The target is a DUF2470 domain-containing protein from an Acidimicrobiia bacterium, and the binder is a 90-residue minibinder.

Target sequence: MSHGKHLDPVQHLNDDHADDLLAVARAFGGIPDATSAQAESVDSYGIDLVLATARGPAAARVGFTEPVGDADPAGLQAAFTELTHSARLALAAESNESNTP

Starting binder sequence: MSLREIERALVRASRARDERRIRRLMRANERWYKRLARRLDLRVELEIFYNLVVDKNGNPVYRFGHPVHFFDKKTGEAVLPKEAFGSHAQ

Predicted complex (target, then binder):
């Protein structure tokens, strides 16, 4: 994602969206008590996260619902916005069973 | 299959709402991480989720997500190998 002074989408997410990444980790990363999350990589299909957890550092991979095209920063921004919105909705509904396939 | 190929297939299966294919692909995804752990001589714990969520138009869609914990076999300490992330070769 290329915005303002950040050409690296990973750095942009970590600098400007840390609270959103934590919500994603708690909602979809499977670790509801994670204390921090940082983006490690972003690609067409999803985001890799590094999580701080009670058992030490962990990785999480969270997918986009639609793949983002190559060299499409607006599409990546839209996918991240949808992901964070979806995460916050899921956290609000967390009293329901959301882990069953 | 590479991780990227598995994920591409998961997106297609999710759009088609092909539950059996989704489950098979999630197991392939799990096997990918287990093979990585074997290659690096680590113990791995993972749980793969897919979640029925609602898109901006109100339509149900699926989102996958999974934590992966790697541990040193001798000490039991959590480790975080770089090979687990999308910087690896396709």

Every structure and every binding effect described here is computed by a model, and none of it is a laboratory measurement.

The first trial takes the starting design as its template, the running best on which each swap is made. The swap is asparagine 51 to histidine, in the binder's first strand. Asn51 rests against the target's Phe28. With the swap, the modelled interface stays about level, so the template is unchanged. His51 keeps its contact with Phe28 and its side chain adds a hydrogen bond to the backbone of the target's Ala27. Small contacts made by the binder's Arg63 and Phe64 disappear at the same time, which may be why the extra bond brings no net gain.

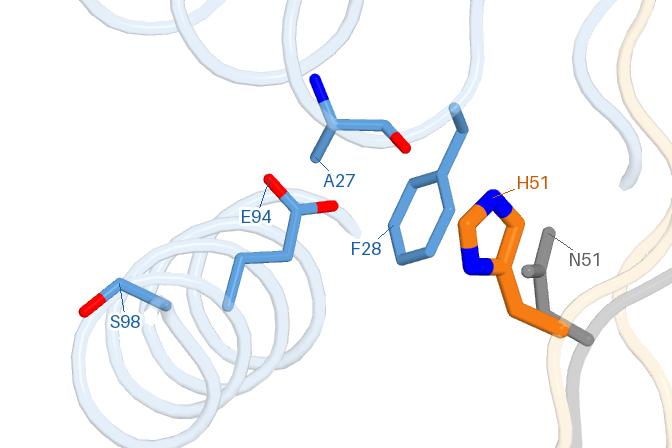
Asparagine 51 to histidine in close-up, with the old side chain in gray, the new one in orange and target residues including Ala27 and Phe28 in blue. In every panel, a dashed line is a polar contact in that particular model; a bond that most other predictions lack is treated as absent in the text.

The second trial swaps phenylalanine 85 to glycine, in the loop near the binder's C-terminal end. Phe85 lies over the target's Val50 and Ala59 and also touches Glu40 and Asp48. The modelled interface deteriorates, and the template stays as it was. Gly85 only grazes Glu40 and Asp48, and the contacts with Val50 and Ala59 are gone. Glycine has no side chain to offer, so the likely cost is the lost hydrophobic cover over this part of the target.

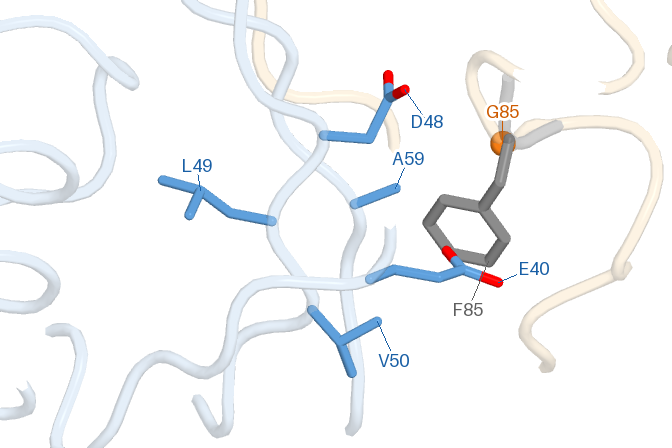
Phenylalanine 85 to glycine, shown with the target's Glu40, Asp48, Leu49, Val50 and Ala59.

Next comes histidine 69 to arginine, in the binder's second strand. His69 touches only the target's Ala58. The modelled interface neither gains nor loses noticeably, and the template is kept. Yet the contacts change a good deal: Arg69 reaches the target's Ile31, Arg55 and Ala58, pairs its charge with Asp33 and hydrogen-bonds to Thr53. It also sits near the target's Arg55, and that like charge may offset the new attractions.

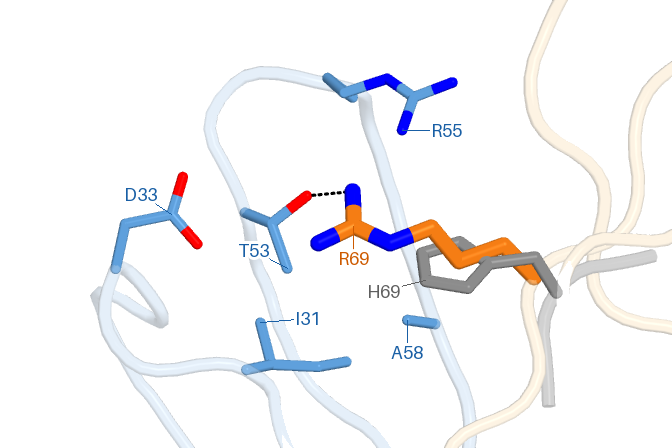
Histidine 69 to arginine, shown with the target's Ile31, Asp33, Thr53, Arg55 and Ala58.

The fourth trial makes two swaps at once: glutamate 45 to phenylalanine in the first strand and arginine 63 to histidine in the second. Glu45 forms a salt bridge with the target's Arg55. Arg63 forms one with Glu82, hydrogen-bonds through its side chain to the backbone of Gly63, and lies against Phe28, Thr65 and Leu83. The pair leaves the modelled interface roughly where it was, and the template stands. Phe45 finds no lasting partner on the target, while His63 keeps the hydrogen bond to Gly63 and the contacts with Phe28 and Leu83. Those retained contacts may compensate for the lost salt bridges, though the two swaps cannot be judged separately.

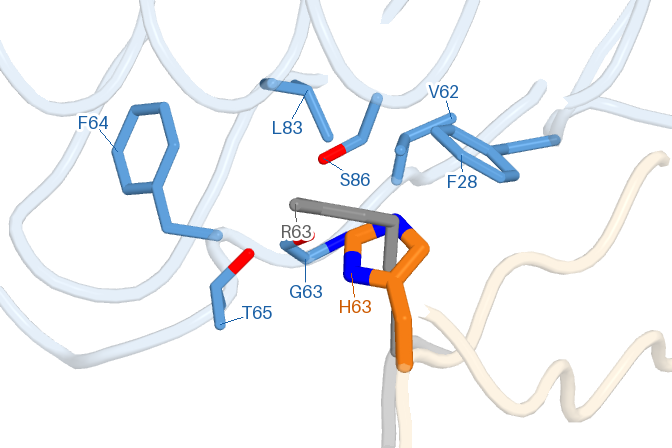
Arginine 63 to histidine, shown with target residues including Phe28, Gly63, Thr65 and Leu83.

The fifth trial returns to the same arginine alone: arginine 63 to glutamine, on a template where Arg63 still has all the contacts just described. The modelled interface holds steady, and the template does not change. Gln63 loses the salt bridge with the target's Glu82 and the contacts with Thr65 and Leu83, but keeps Phe28 and the side-chain hydrogen bond to the backbone of Gly63. A polar side chain that preserves this bond may be enough here, even without a charge.

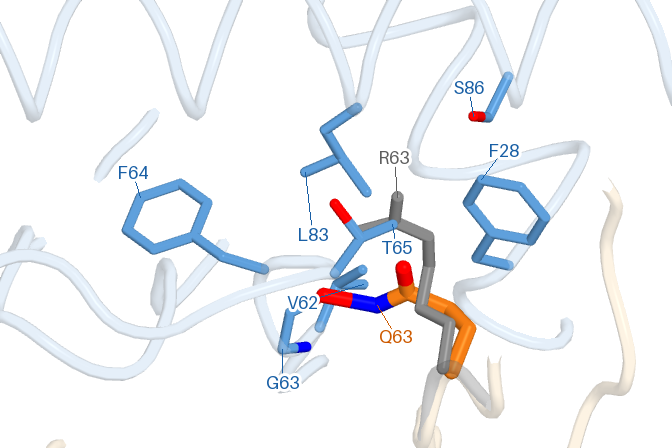
Arginine 63 to glutamine, shown with target residues including Phe28, Gly63, Thr65 and Leu83.

The sixth trial pairs asparagine 29 to methionine, in the second helix, with histidine 69 to tryptophan, in the second strand. Asn29 has no lasting contact with the target, and His69 again touches Ala58. The modelled interface improves, and both swaps are carried into the new template. Met29 is still without a target partner. Trp69 spreads over the target's Ile31, Arg55 and Ala58 and hydrogen-bonds to Thr53. Its broad aromatic surface is a plausible source of the gain, but no trial tests it without Met29.

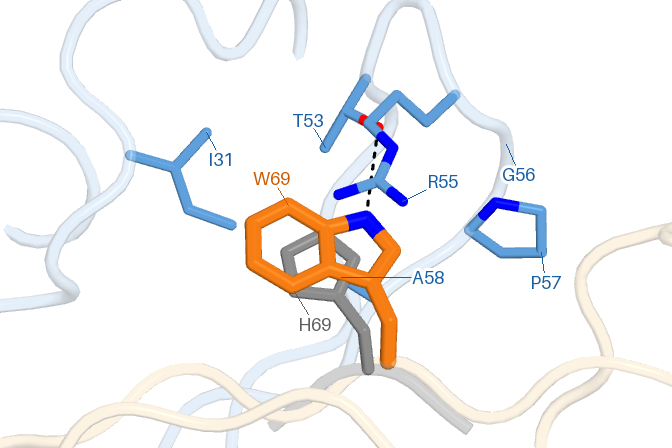
Histidine 69 to tryptophan, shown with the target's Ile31, Thr53, Arg55, Gly56, Pro57 and Ala58.

On this template, the seventh trial swaps glycine 65 to serine, in the second strand. Gly65 lies close to the target's Phe28, Arg61 and Val62 but makes little of them. The modelled interface improves again, and Ser65 joins the template. Its side chain hydrogen-bonds to the backbone of Phe28 and rests against Val62. Nearby, the binder's Lys56 gains a hydrogen bond from its own backbone to the target's Glu66. The likely benefit of serine is that it adds a polar group while staying small.

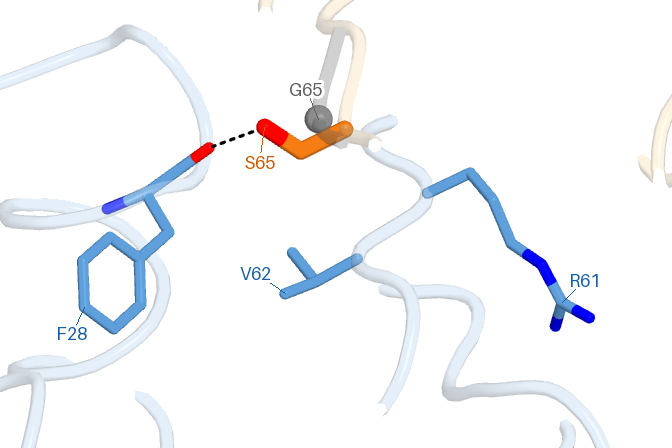
Glycine 65 to serine, shown with the target's Phe28, Arg61 and Val62.

The eighth trial swaps phenylalanine 71 to asparagine, further along the second strand, where Phe71 lies against the target's Arg55. The modelled interface is essentially unchanged, and the template remains. Asn71 is smaller and only brushes Arg55. The phenylalanine's single contact probably contributes little.

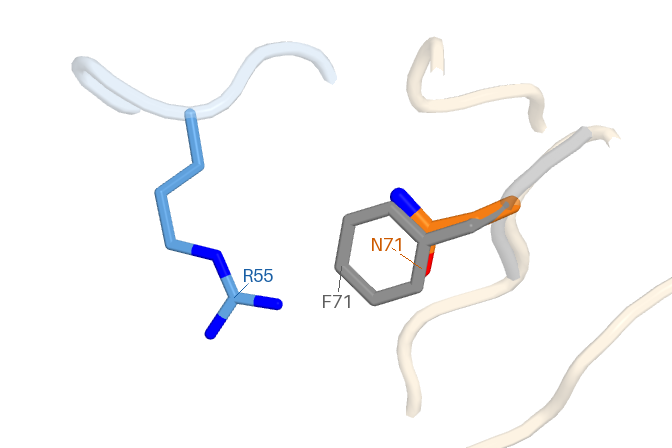
Phenylalanine 71 to asparagine, shown with the target's Arg55.

The ninth trial comes back to position 63 with arginine 63 to leucine. In the current template Arg63 bridges to the target's Glu82, hydrogen-bonds to Thr65 and lies against Phe28, Gly63, Phe64 and Leu83. The modelled interface deteriorates, and arginine stays. Leu63 still touches Phe28, Gly63, Phe64 and Leu83, and Thr65 as well, so greasy contact is not what goes missing. Leucine's side chain can form neither a salt bridge nor a hydrogen bond, and that is the probable cost.

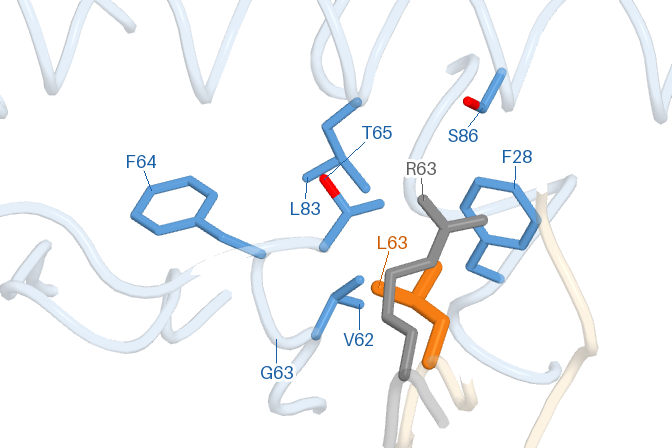
Arginine 63 to leucine, shown with target residues including Phe28, Thr65 and Leu83.

The tenth trial combines glutamate 7 to aspartate, in the first helix, with histidine 66 to tyrosine, in the second strand. Glu7 forms a salt bridge with the target's Arg61 but sits near the like-charged Asp43. His66 touches Arg61 and pairs with it backbone to backbone. The modelled interface deteriorates, and neither swap is kept. Asp7 still bridges to Arg61, and Tyr66 keeps both of the histidine's contacts. The contacts at the two positions therefore don't explain the drop, and the trial cannot say which swap is responsible.

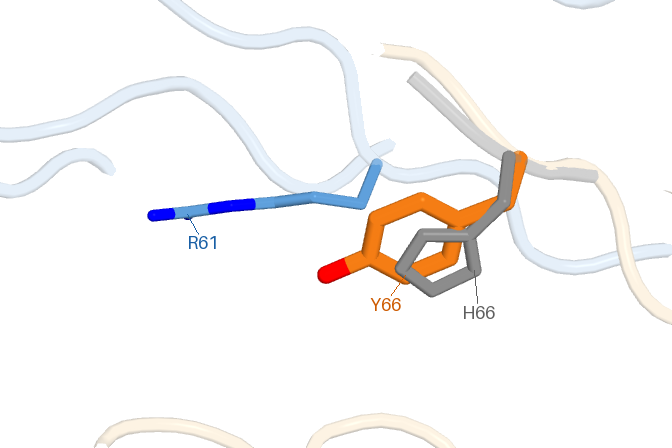
Histidine 66 to tyrosine, shown with the target's Arg61.

The eleventh trial swaps glutamate 7 to methionine and leucine 80 to threonine. Glu7 has the surroundings just described, while Leu80, in the loop after the second strand, covers the target's Val50, Pro57, Ala58 and Ala59. The modelled interface deteriorates badly, and the template is retained. Met7 touches Tyr45 and Arg61 without the salt bridge, and Thr80 keeps only Pro57. A smaller, more polar residue at 80 leaves hydrophobic target surface uncovered, which may account for much of the loss, although the swap at 7 came with it.

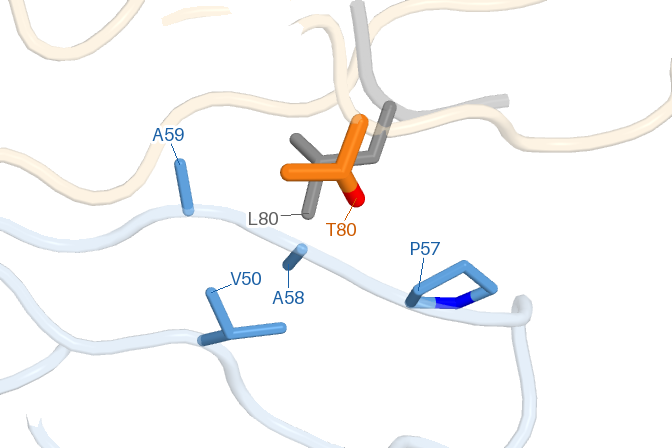
Leucine 80 to threonine, shown with the target's Val50, Pro57, Ala58 and Ala59.

The twelfth trial swaps aspartate 55 to glutamine, at the end of the first strand. Asp55 lies against the target's Glu66, a residue of the same charge. The modelled interface deteriorates, and aspartate stays. This is surprising, because Gln55 removes the like charge and hydrogen-bonds to Glu66. The neighboring Lys56 does lose its contacts with Glu66, but whether that explains the result is unclear.

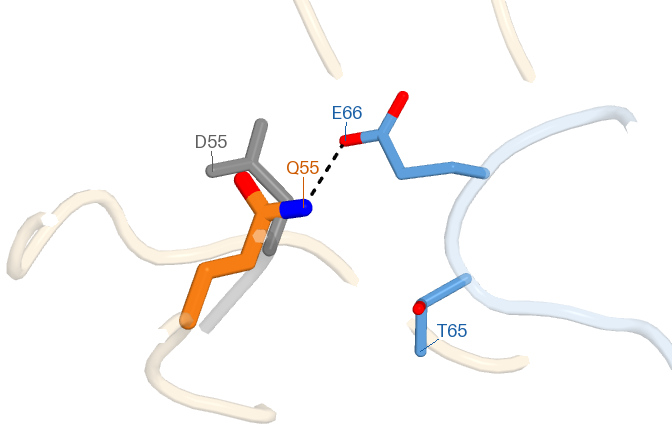
Aspartate 55 to glutamine, shown with the target's Thr65 and Glu66.

The thirteenth trial joins glutamate 45 to lysine, in the first strand, with valine 61 to arginine, in the second. Glu45 bridges to the target's Arg55, and Val61 lies loosely near Thr65. The modelled interface shows no real change, and the template is left alone. Lys45 has no lasting contact, while Arg61 reaches the target's Glu66. The attraction between those opposite charges may make up for the lost salt bridge.

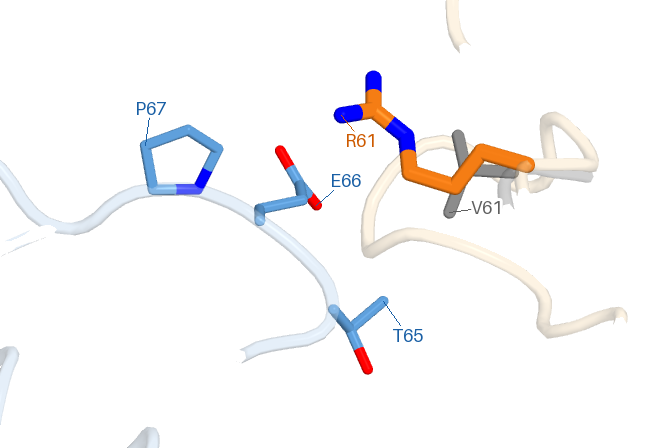
Valine 61 to arginine, shown with the target's Thr65, Glu66 and Pro67.

The fourteenth trial places two leucines in the first helix: arginine 4 to leucine and valine 11 to leucine. Arg4 forms salt bridges with the target's Asp43 and Asp48, though it is also near Arg61. Val11 touches Tyr45 and Pro67. The modelled interface deteriorates, and both original residues remain. Leu4 touches only Tyr45, while Leu11 keeps the valine's contacts and adds Thr65. The loss of a positive charge facing two acidic residues is a reasonable suspect, but the swaps were not tried apart.

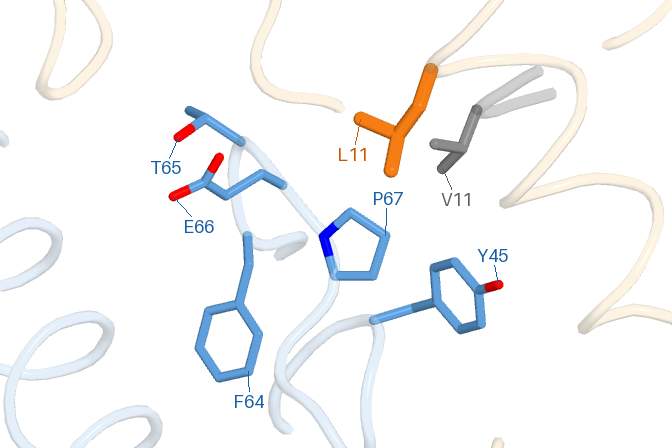
Valine 11 to leucine, shown with target residues including Tyr45, Thr65 and Pro67.

The fifteenth trial swaps proline 67 to histidine, in the second strand. Pro67 rests on the target's Gly29, Gly30 and Ile31. The modelled interface improves, and His67 enters the template. It still touches Gly30 and Ile31, adds Ala60, and hydrogen-bonds through its side chain to the backbone of Gly29. That bond, which proline's side chain cannot make, is the likely advantage.

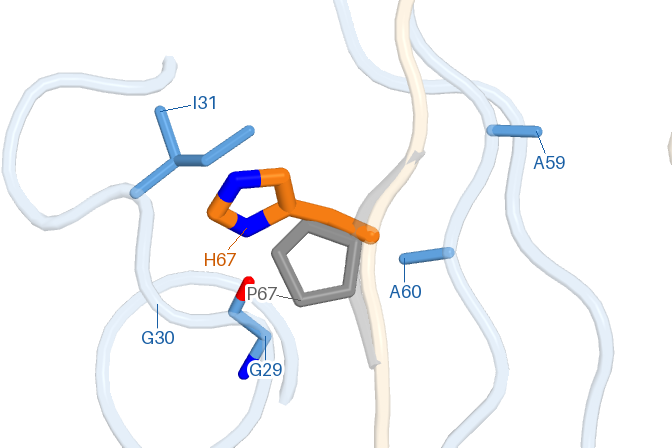
Proline 67 to histidine, shown with the target's Gly29, Gly30, Ile31, Ala59 and Ala60.

The sixteenth trial swaps valine 54 to leucine, in the first strand, where Val54 is only marginally near the target's Thr65. The modelled interface stays put, as does the template. Leu54 is no closer to the target in any useful way, so the extra bulk probably has nothing to act on.

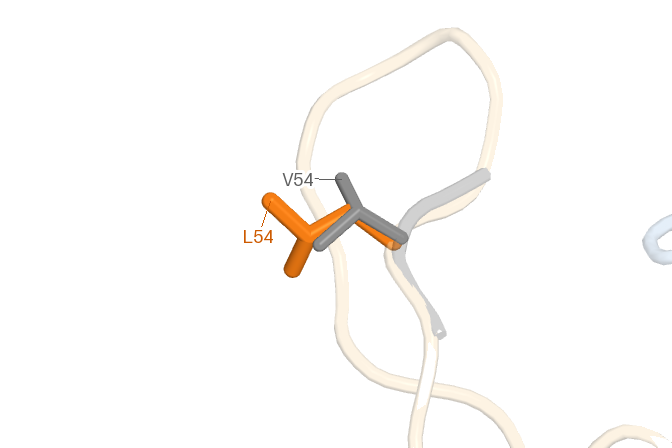
Valine 54 to leucine, with no target residue close enough to be drawn.

The seventeenth trial swaps glutamate 7 to alanine. Glu7 touches the target's Tyr45, bridges to Arg61 and lies near the like-charged Asp43. The modelled interface is about as good as before, and glutamate is kept. Ala7 retains only a contact with Arg61. Losing the salt bridge may be balanced by losing the repulsion from Asp43.

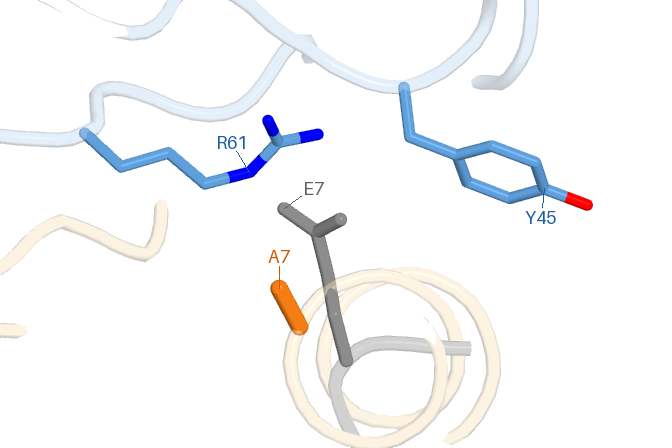
Glutamate 7 to alanine, shown with the target's Tyr45 and Arg61.

The overall best is therefore the template carrying methionine 29, tryptophan 69, serine 65 and histidine 67. Its modelled interface improves greatly on that of the starting design, and the model is confident in the predicted pose.

Final binder sequence: MSLREIERALVRASRARDERRIRRLMRAMERWYKRLARRLDLRVELEIFYNLVVDKNGNPVYRFSHHVWFFDKKTGEAVLPKEAFGSHAQ

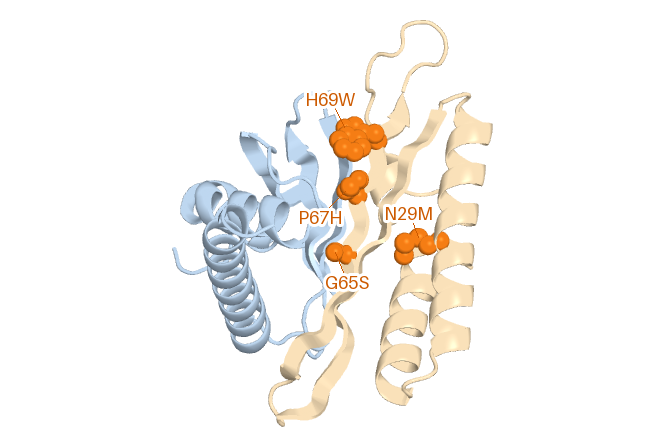
The whole final complex, with the target in pale blue, the binder in pale orange and the side chains that differ from the start as orange spheres.

Taken together, the predictions favor a binder whose second strand runs along the target's edge, with Phe64, His66 and Val68 pairing backbone to backbone with the target's Gly63, Arg61 and Ala59. Between them, small or medium polar side chains that reach the target's backbone look useful: serine at 65, toward Phe28, and histidine at 67, toward Gly29. At 69 the predictions favor a broad aromatic such as tryptophan, with the reservation that it arrived together with methionine 29. Arginine at 69 made many contacts without any predicted gain.

The loops call for hydrophobic side chains. Phenylalanine at 85 covers Val50 and Ala59, and stripping it to glycine is predicted to hurt. Leucine at 80 covers the same region and is probably best left alone, though its replacement was tested only alongside a swap at 7. At 63 the side chain should be able to hydrogen-bond: arginine and glutamine serve about equally well, histidine appeared acceptable in a pair, and leucine is best avoided. An arginine at 4, facing Asp43 and Asp48, also seems worth keeping, with the doubt that it was changed only together with position 11.

Other positions look more forgiving. Histidine at 51, asparagine at 71, leucine at 54 and alanine at 7 all leave the prediction about level, as do the paired changes that include 45 and 61. Aspartate at 55 is a caution: replacing it looks sensible on charge grounds, yet the prediction worsens. A new contact is a reason to test a swap, and no guarantee that the interface as a whole will gain.